# Mutating a minibinder against ribosomal protein L7ae

The starting design was a 73-residue minibinder that laid two helices against the 50S ribosomal protein L7ae from Negativicutes. All structures here were modelled, and every statement about binding comes from a computed assessment of the interface, not from an experiment.

Target sequence: MNDQKLASLLGLAQKAGKIASGELSVEKAVKSGKARLIIIASDSSDGTKKKYRDMSQYYQVPLHEVLTKQQLGNCIGKEYRAALTIVDKGFSNAVLKALMQ

Starting binder: SDVLDPSTWTEREREMARENAEIMEEILAGYVEENRGTKSPETIRREMEEIRRLFREELRDELRENRRERAAQ

Co-folded model of the target and the binder:
Amino acid sequence: MNDQKLASLLGLAQKAGKIASGELSVEKAVKSGKARLIIIASDSSDGTKKKYRDMSQYYQVPLHEVLTKQQLGNCIGKEYRAALTIVDKGFSNAVLKALMQ
Amino acid sequence: SDVLDPSTWTEREREMARENAEIMEEILAGYVEENRGTKSPETIRREMEEIRRLFREELRDELRENRRERAAQ
């Protein structure tokens, strides 16, 4: 996995308006059927990880645990972020591809 | 001369541009497939143009960084 390529794709997705970030926004996107991929920071608490894993399973949205909270925030020009979701199929597929390498 | 002028590119820079374009085209194809039935043709065209612009700016930034790294060696 190339962290620099992943960060670039997430930044592009944010600039394109295809990222929801923060607990409320991610939850809303997942429940409304817009979320295509959930990313949670690897340094999130076990409670936070459990919440998003349960959400991923219930709503059938793929989930990956990658990067730190600082890195996720930085990718999208924000402060620390424990979670974000991609709300676009094209960007989601590109990010998934980068994650599987 | 603009860093995005292909006539100025090294082999490495052509490779960077090819990779950028391949990723962009995959994203555009996914965007069209997902939205063709729900968004107007005008909205789709506008959003695709914005995605293309974002990828062009990303390539510009990547090429500038690569040239700075070479100049520092």

On binder helix 1, Ile27 rested on the target's Gly90, Phe91 and Ala94, while Glu26 and Glu34 formed salt bridges with target Lys97 and Arg36, respectively. On helix 2, Leu54 lay against target Lys15 and Ala16, and Phe55 against Leu12 and Phe91. The binder's Glu58 hydrogen-bonded to target Ser8 and leaned on Leu12.

Each variant was made from, and compared with, the best design up to that point, called the parent sequence. Mutated residues are always the binder's.

## Helix 1 near target Lys89, Gly90 and Lys97

The first variant had methionine in place of Tyr31, and its predicted affinity was higher. Tyrosine had only grazed the target's Lys18 and Asp88, and methionine was similarly loose against Asp88 and Gly90. A slimmer, flexible side chain may have fitted more easily, though such faint contacts explained little. Met31 was carried forward.

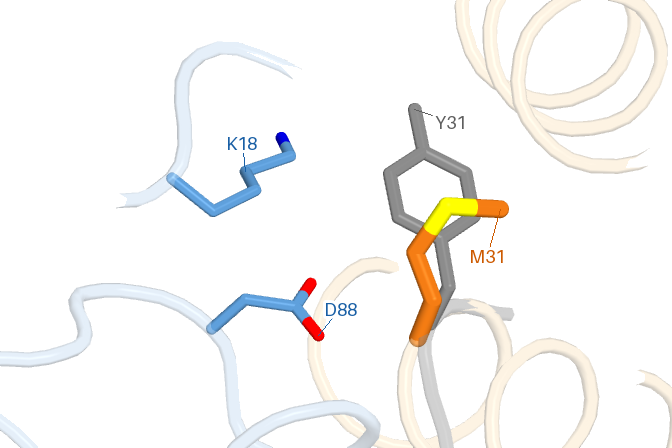
Methionine in place of Tyr31 near target Lys18 and Asp88, with the old side chain gray, the new one orange and target residues blue. In every panel, a dashed line is a polar contact in that particular model; the text follows the consensus of the predictions, so the two can differ.

Threonine in place of Gly30, together with arginine in place of Asp61, had a positive predicted effect. Glycine had hardly reached target Lys89 and Gly90, whereas threonine sat against both. Position 61 made no lasting target contact before or after. Elsewhere, binder Asn20 and Glu62 engaged target Lys5, Glu34 traded a backbone hydrogen bond to Lys89 for a salt bridge, and Glu47 lost its salt bridge to Lys18. Filling the space left by glycine plausibly helped, but neither mutation could be credited alone. This variant became the parent sequence.

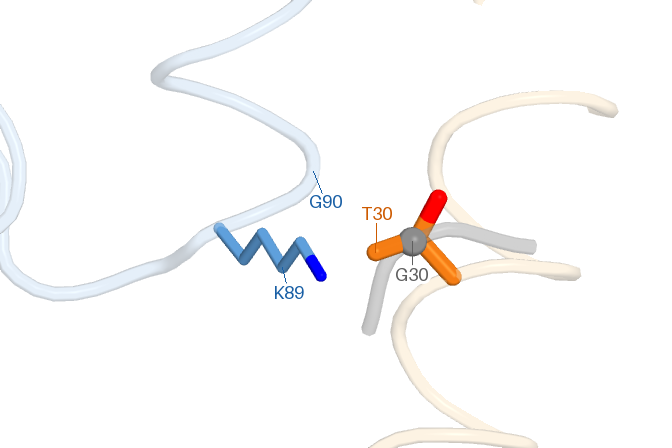
Threonine in place of Gly30, with target Lys89 and Gly90.

With glycine in place of Glu26 and isoleucine in place of the binder's own Arg36, predicted affinity was essentially unchanged. The salt bridge from position 26 to target Lys97 disappeared, and loop position 36 stayed clear of the target. Exposed ion pairs compete with water and often contribute little, which may have applied here. Neither mutation was kept.

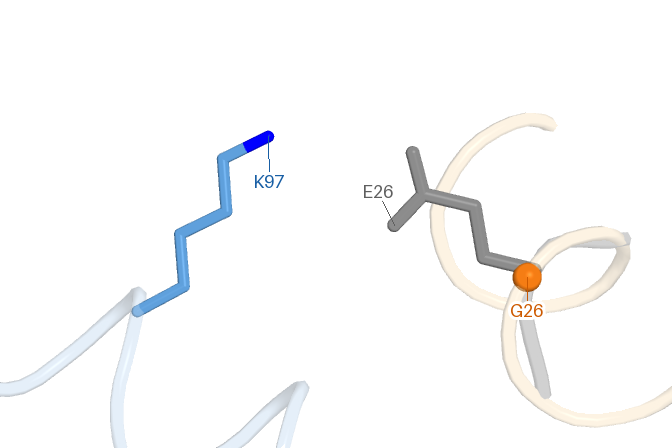
Glycine in place of Glu26, with target Lys97.

## The nonpolar patch around target Phe91

Combining tyrosine in place of Leu54 with isoleucine in place of Phe55 made predicted affinity much lower. The original pair had covered target Leu12, Lys15, Ala16 and Phe91, but the variant could not be placed reliably, so it offered no new contacts to read. Added bulk at 54, loss of the ring at 55, or both could have spoiled the fit.

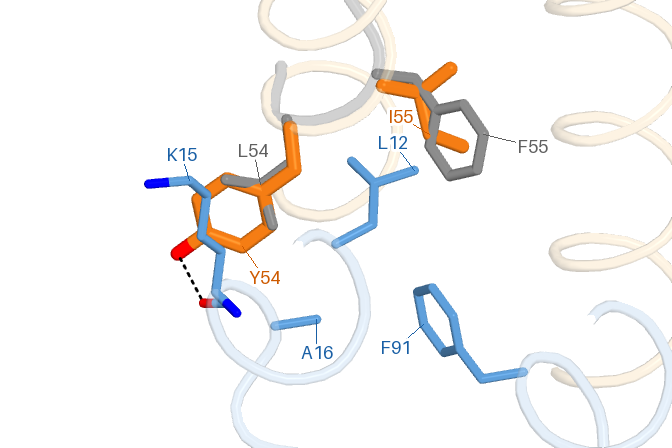
Tyrosine in place of Leu54 and isoleucine in place of Phe55, with target Leu12, Lys15, Ala16 and Phe91.

For lysine in place of Ile27, the predicted effect was strongly negative. Isoleucine had nestled against target Gly90, Phe91 and Ala94, and with lysine no convincing bound arrangement emerged. That nonpolar surface probably suited a compact hydrocarbon better than a long side chain whose charge needs water or a partner.

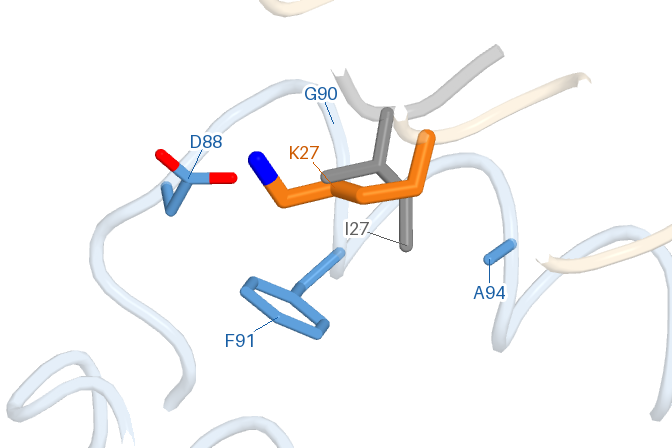
Lysine in place of Ile27, with target Asp88, Gly90, Phe91 and Ala94.

## The polar edge near target Lys5

Glycine in place of Glu26 returned, now with glutamine in place of Glu62, and the predicted effect was neutral. Salt bridges to target Lys97 and Lys5 both vanished, although Gln62 still hydrogen-bonded to Ser8, as an uncharged amide can. Binder Ile23 settled onto target Leu9 and Ile51 onto Phe91. Either the two bridges mattered little or the new packing offset their loss. The parent sequence stayed as it was.

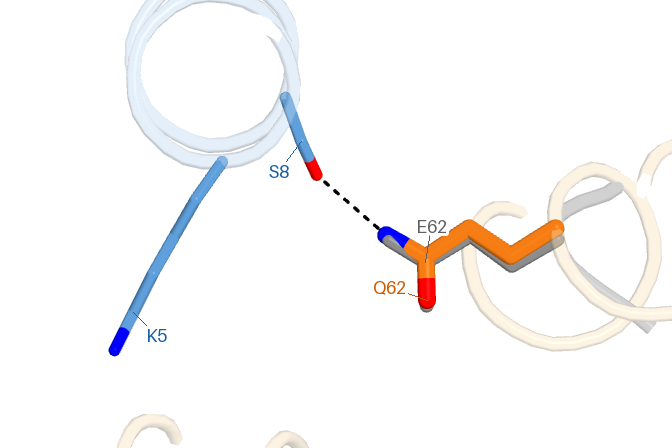
Glutamine in place of Glu62, with target Lys5 and Ser8.

Predicted affinity also held steady with lysine in place of Arg61 and glutamine in place of Glu65. Neither position touched the target consistently in either form, which probably explained the tolerance. Binder Glu47 regained its bridge to target Lys18, and Glu62 let go of Ser8. The variant was not adopted.

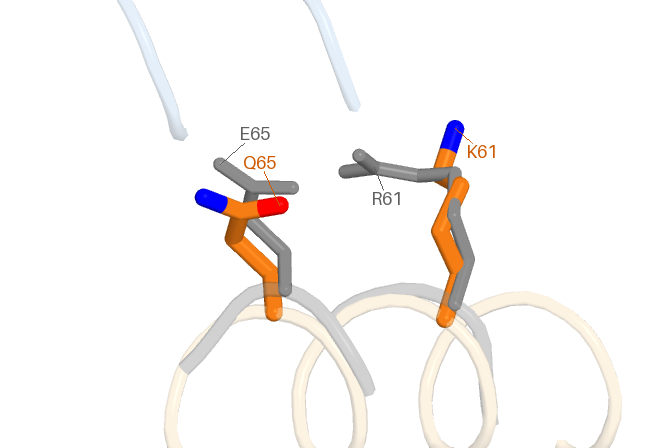
Lysine in place of Arg61 and glutamine in place of Glu65, with no target residue near enough to draw.

## Helix 2 along target Ser8, Leu12 and Lys15

A variant carrying methionine in place of Leu54 and histidine in place of Glu58 had lower predicted affinity. Methionine kept target Lys15 and Ala16 and also reached Leu12. Histidine stayed on Leu12 but lost the hydrogen bond to Ser8. The binder's Asn20 and Glu62 lost their polar links too, and Arg61 came near the like-charged target Lys15. The weakened polar network was a plausible cause, though the two mutations could not be separated.

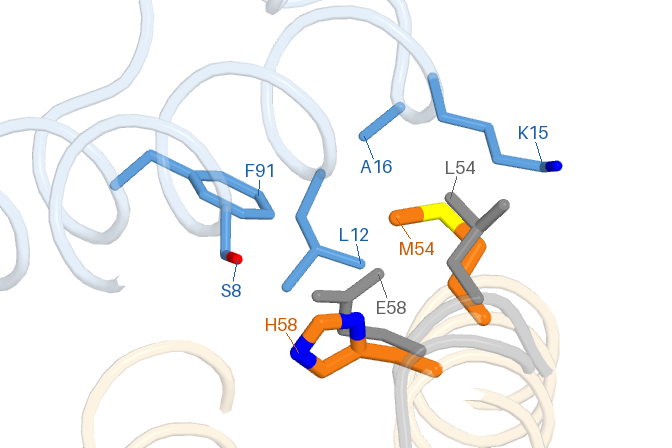
Methionine in place of Leu54 and histidine in place of Glu58, with target Ser8, Leu12, Lys15, Ala16 and Phe91.

On its own, valine in place of Glu58 had a negative predicted effect. Valine still touched target Leu12 but could not hydrogen-bond to Ser8, and binder Phe55 slipped off Phe91. Glutamate seemed to do two jobs here, with its carbon stem covering the leucine and its carboxylate accepting a bond from the serine.

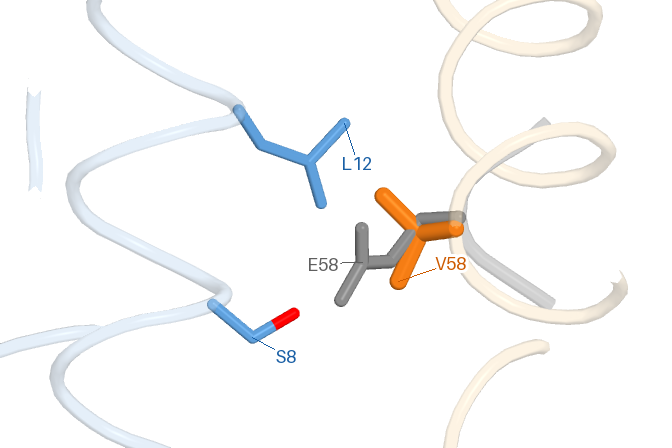
Valine in place of Glu58, with target Ser8 and Leu12.

Putting glutamate in place of Leu54 lowered predicted affinity. It lay against target Lys15 without forming a salt bridge, and it gave up Ala16. Binder Glu47 paired with Lys18 and Ile51 reached Phe91, while Asn20 lost Lys5. A nearby lysine did not make this an acid-friendly site, probably because the surface on offer was the lysine's hydrocarbon stem and the alanine's methyl group.

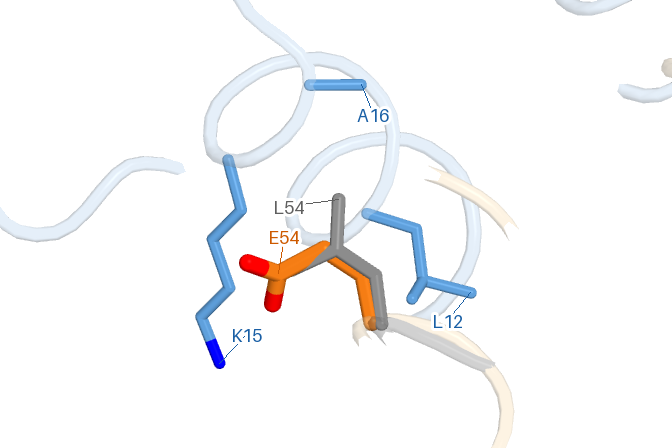
Glutamate in place of Leu54, with target Leu12, Lys15 and Ala16.

When valine in place of Phe55 was paired with aspartate in place of Glu58, predicted affinity fell sharply. Aspartate preserved both the bond to target Ser8 and the contact with Leu12. Valine, however, lost Phe91 and only brushed Leu12, and binder Asn20 again released Lys5. The missing ring was the likelier cause, although neither mutation was tested alone.

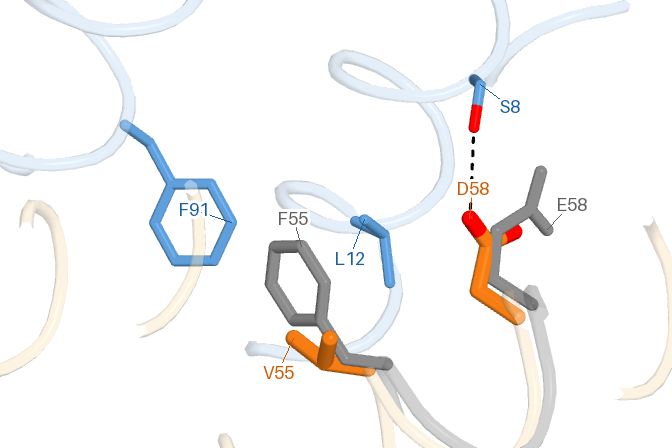
Valine in place of Phe55 and aspartate in place of Glu58, with target Ser8, Leu12 and Phe91.

## The rim of the interface

Glutamine in place of Thr30 made no real difference to predicted affinity. It covered target Lys89 and Gly90 as threonine had, while binder Glu34 lost its bridge to Lys89 and approached the like-charged Asp88. The site appeared to have room for either polar side chain. Thr30 was retained.

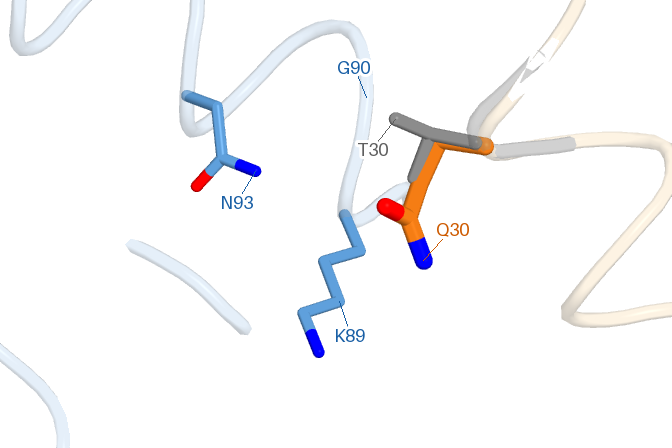
Glutamine in place of Thr30, with target Lys89, Gly90 and Asn93.

The predicted effect of valine in place of Ile23 plus aspartate in place of Glu26 was neutral. In the parent sequence, Ile23 only skimmed target Lys5, Leu9 and Ala94, and valine still skimmed the last two. Aspartate kept the bridge to Lys97. Binder Asn20 and Glu62 both lost Lys5, suggesting that those links were dispensable.

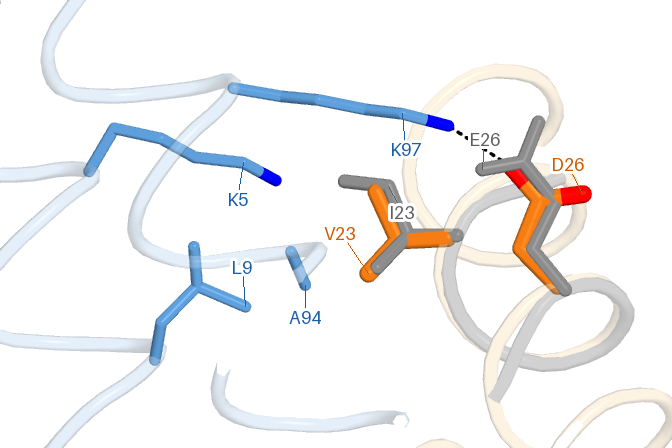
Valine in place of Ile23 and aspartate in place of Glu26, with target Lys5, Leu9, Ala94 and Lys97.

Aspartate in place of Glu19, with glutamine in place of Glu62, left predicted affinity about level. Position 19 had no stable target partner either way. Gln62 held target Ser8 but not Lys5, and Asn20 also dropped Lys5, again suggesting that this lysine contributed little.

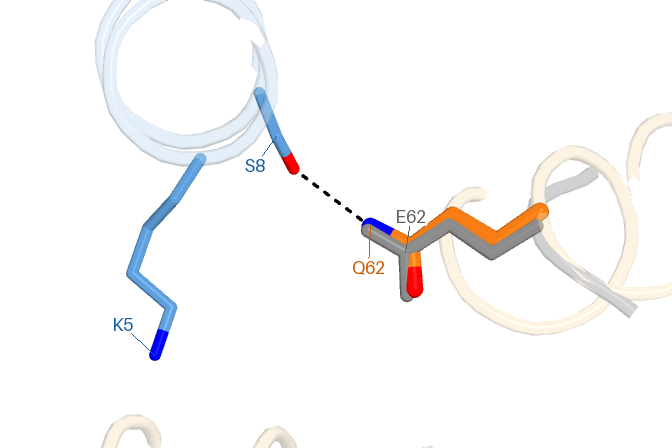
Glutamine in place of Glu62, with target Lys5 and Ser8.

Tested alone, aspartate in place of Glu26 had no appreciable predicted effect. The shorter acid still reached target Lys97, whose flexible side chain presumably made up the distance. None of these rim variants replaced the parent sequence.

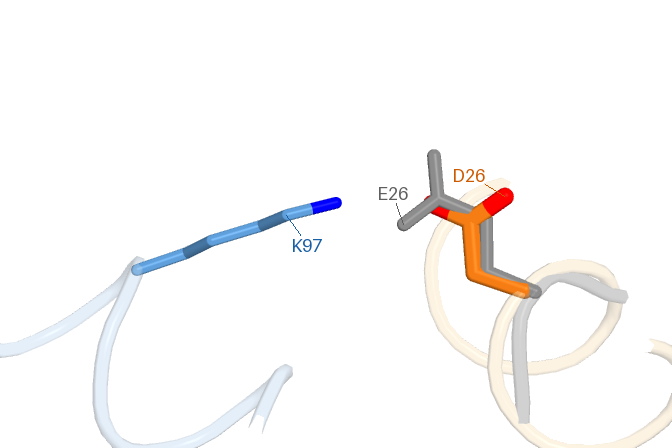
Aspartate in place of Glu26, with target Lys97.

## The surfaces at target Ala16 and Ala94

Phenylalanine in place of Leu54 gave much lower predicted affinity. The ring added target Leu12 to leucine's contacts with Lys15 and Ala16, but helix 1 sat differently. Binder Ile27 lost Ala94, Glu34 lost Arg36 and Asn20 lost Lys5, while Glu26 and Thr30 met Asn93 and Ile23 met Leu9. The ring may have levered the binder out of position, so extra local contact did not mean a better overall fit.

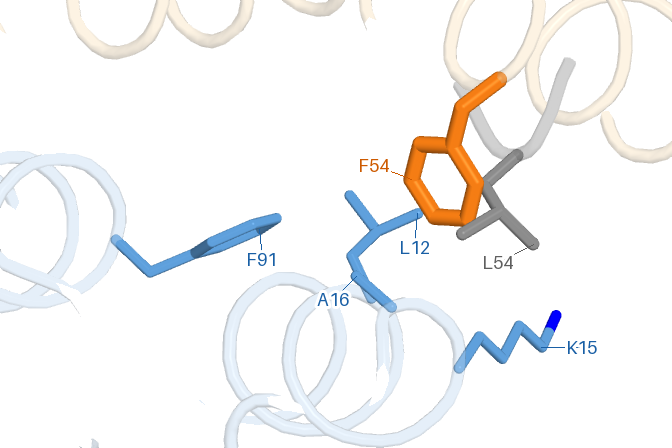
Phenylalanine in place of Leu54, with target Leu12, Lys15, Ala16 and Phe91.

With phenylalanine in place of Ile27, the predicted effect was severely negative. Isoleucine's seat on target Gly90, Phe91 and Ala94 gave way to a complex too uncertain to interpret. Taken with the lysine result, this suggested that the site needed compactness as well as nonpolar character.

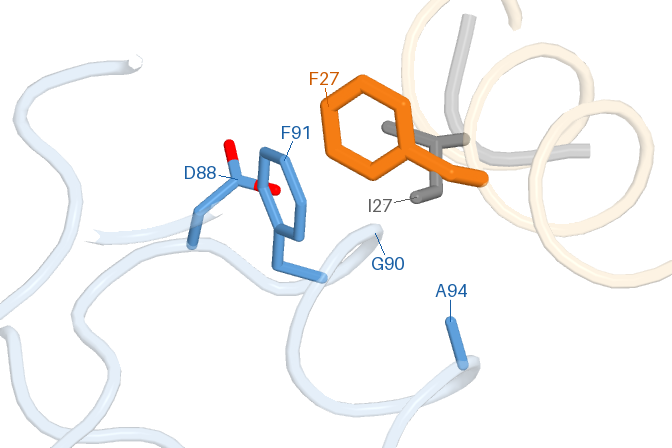
Phenylalanine in place of Ile27, with target Asp88, Gly90, Phe91 and Ala94.

## What the target wants from a binder

The best design overall carried Thr30, Met31 and Arg61. Its predicted affinity was much higher than that of the starting design, and its interface was modelled with confidence.

Final binder: SDVLDPSTWTEREREMARENAEIMEEILATMVEENRGTKSPETIRREMEEIRRLFREELRRELRENRRERAAQ

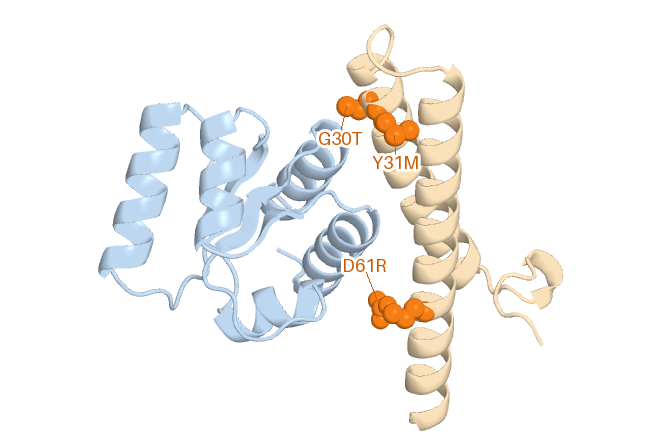
The final complex, with the target pale blue, the binder pale orange and side chains that differ from the start as orange spheres.

The predictions favored a closely fitted nonpolar center: isoleucine at binder position 27 on target Gly90, Phe91 and Ala94, and leucine at 54 on Lys15 and Ala16. They also pointed to phenylalanine at 55, spanning Leu12 and Phe91, although it was only mutated alongside other positions. Position 58 did best with glutamate, which both bonded to Ser8 and covered Leu12. Near Lys89 and Gly90, the models preferred methionine to tyrosine at 31 and accepted threonine or glutamine at 30.

Binder positions 19, 23, 26, 36, 61, 62 and 65 tolerated the mutations tried, and salt bridges to target Lys5 and Lys97 appeared optional. The predictions argued against charges or aromatic rings at 27 and 54, smaller branched side chains at 55, and side chains at 58 that gave up the bond to Ser8.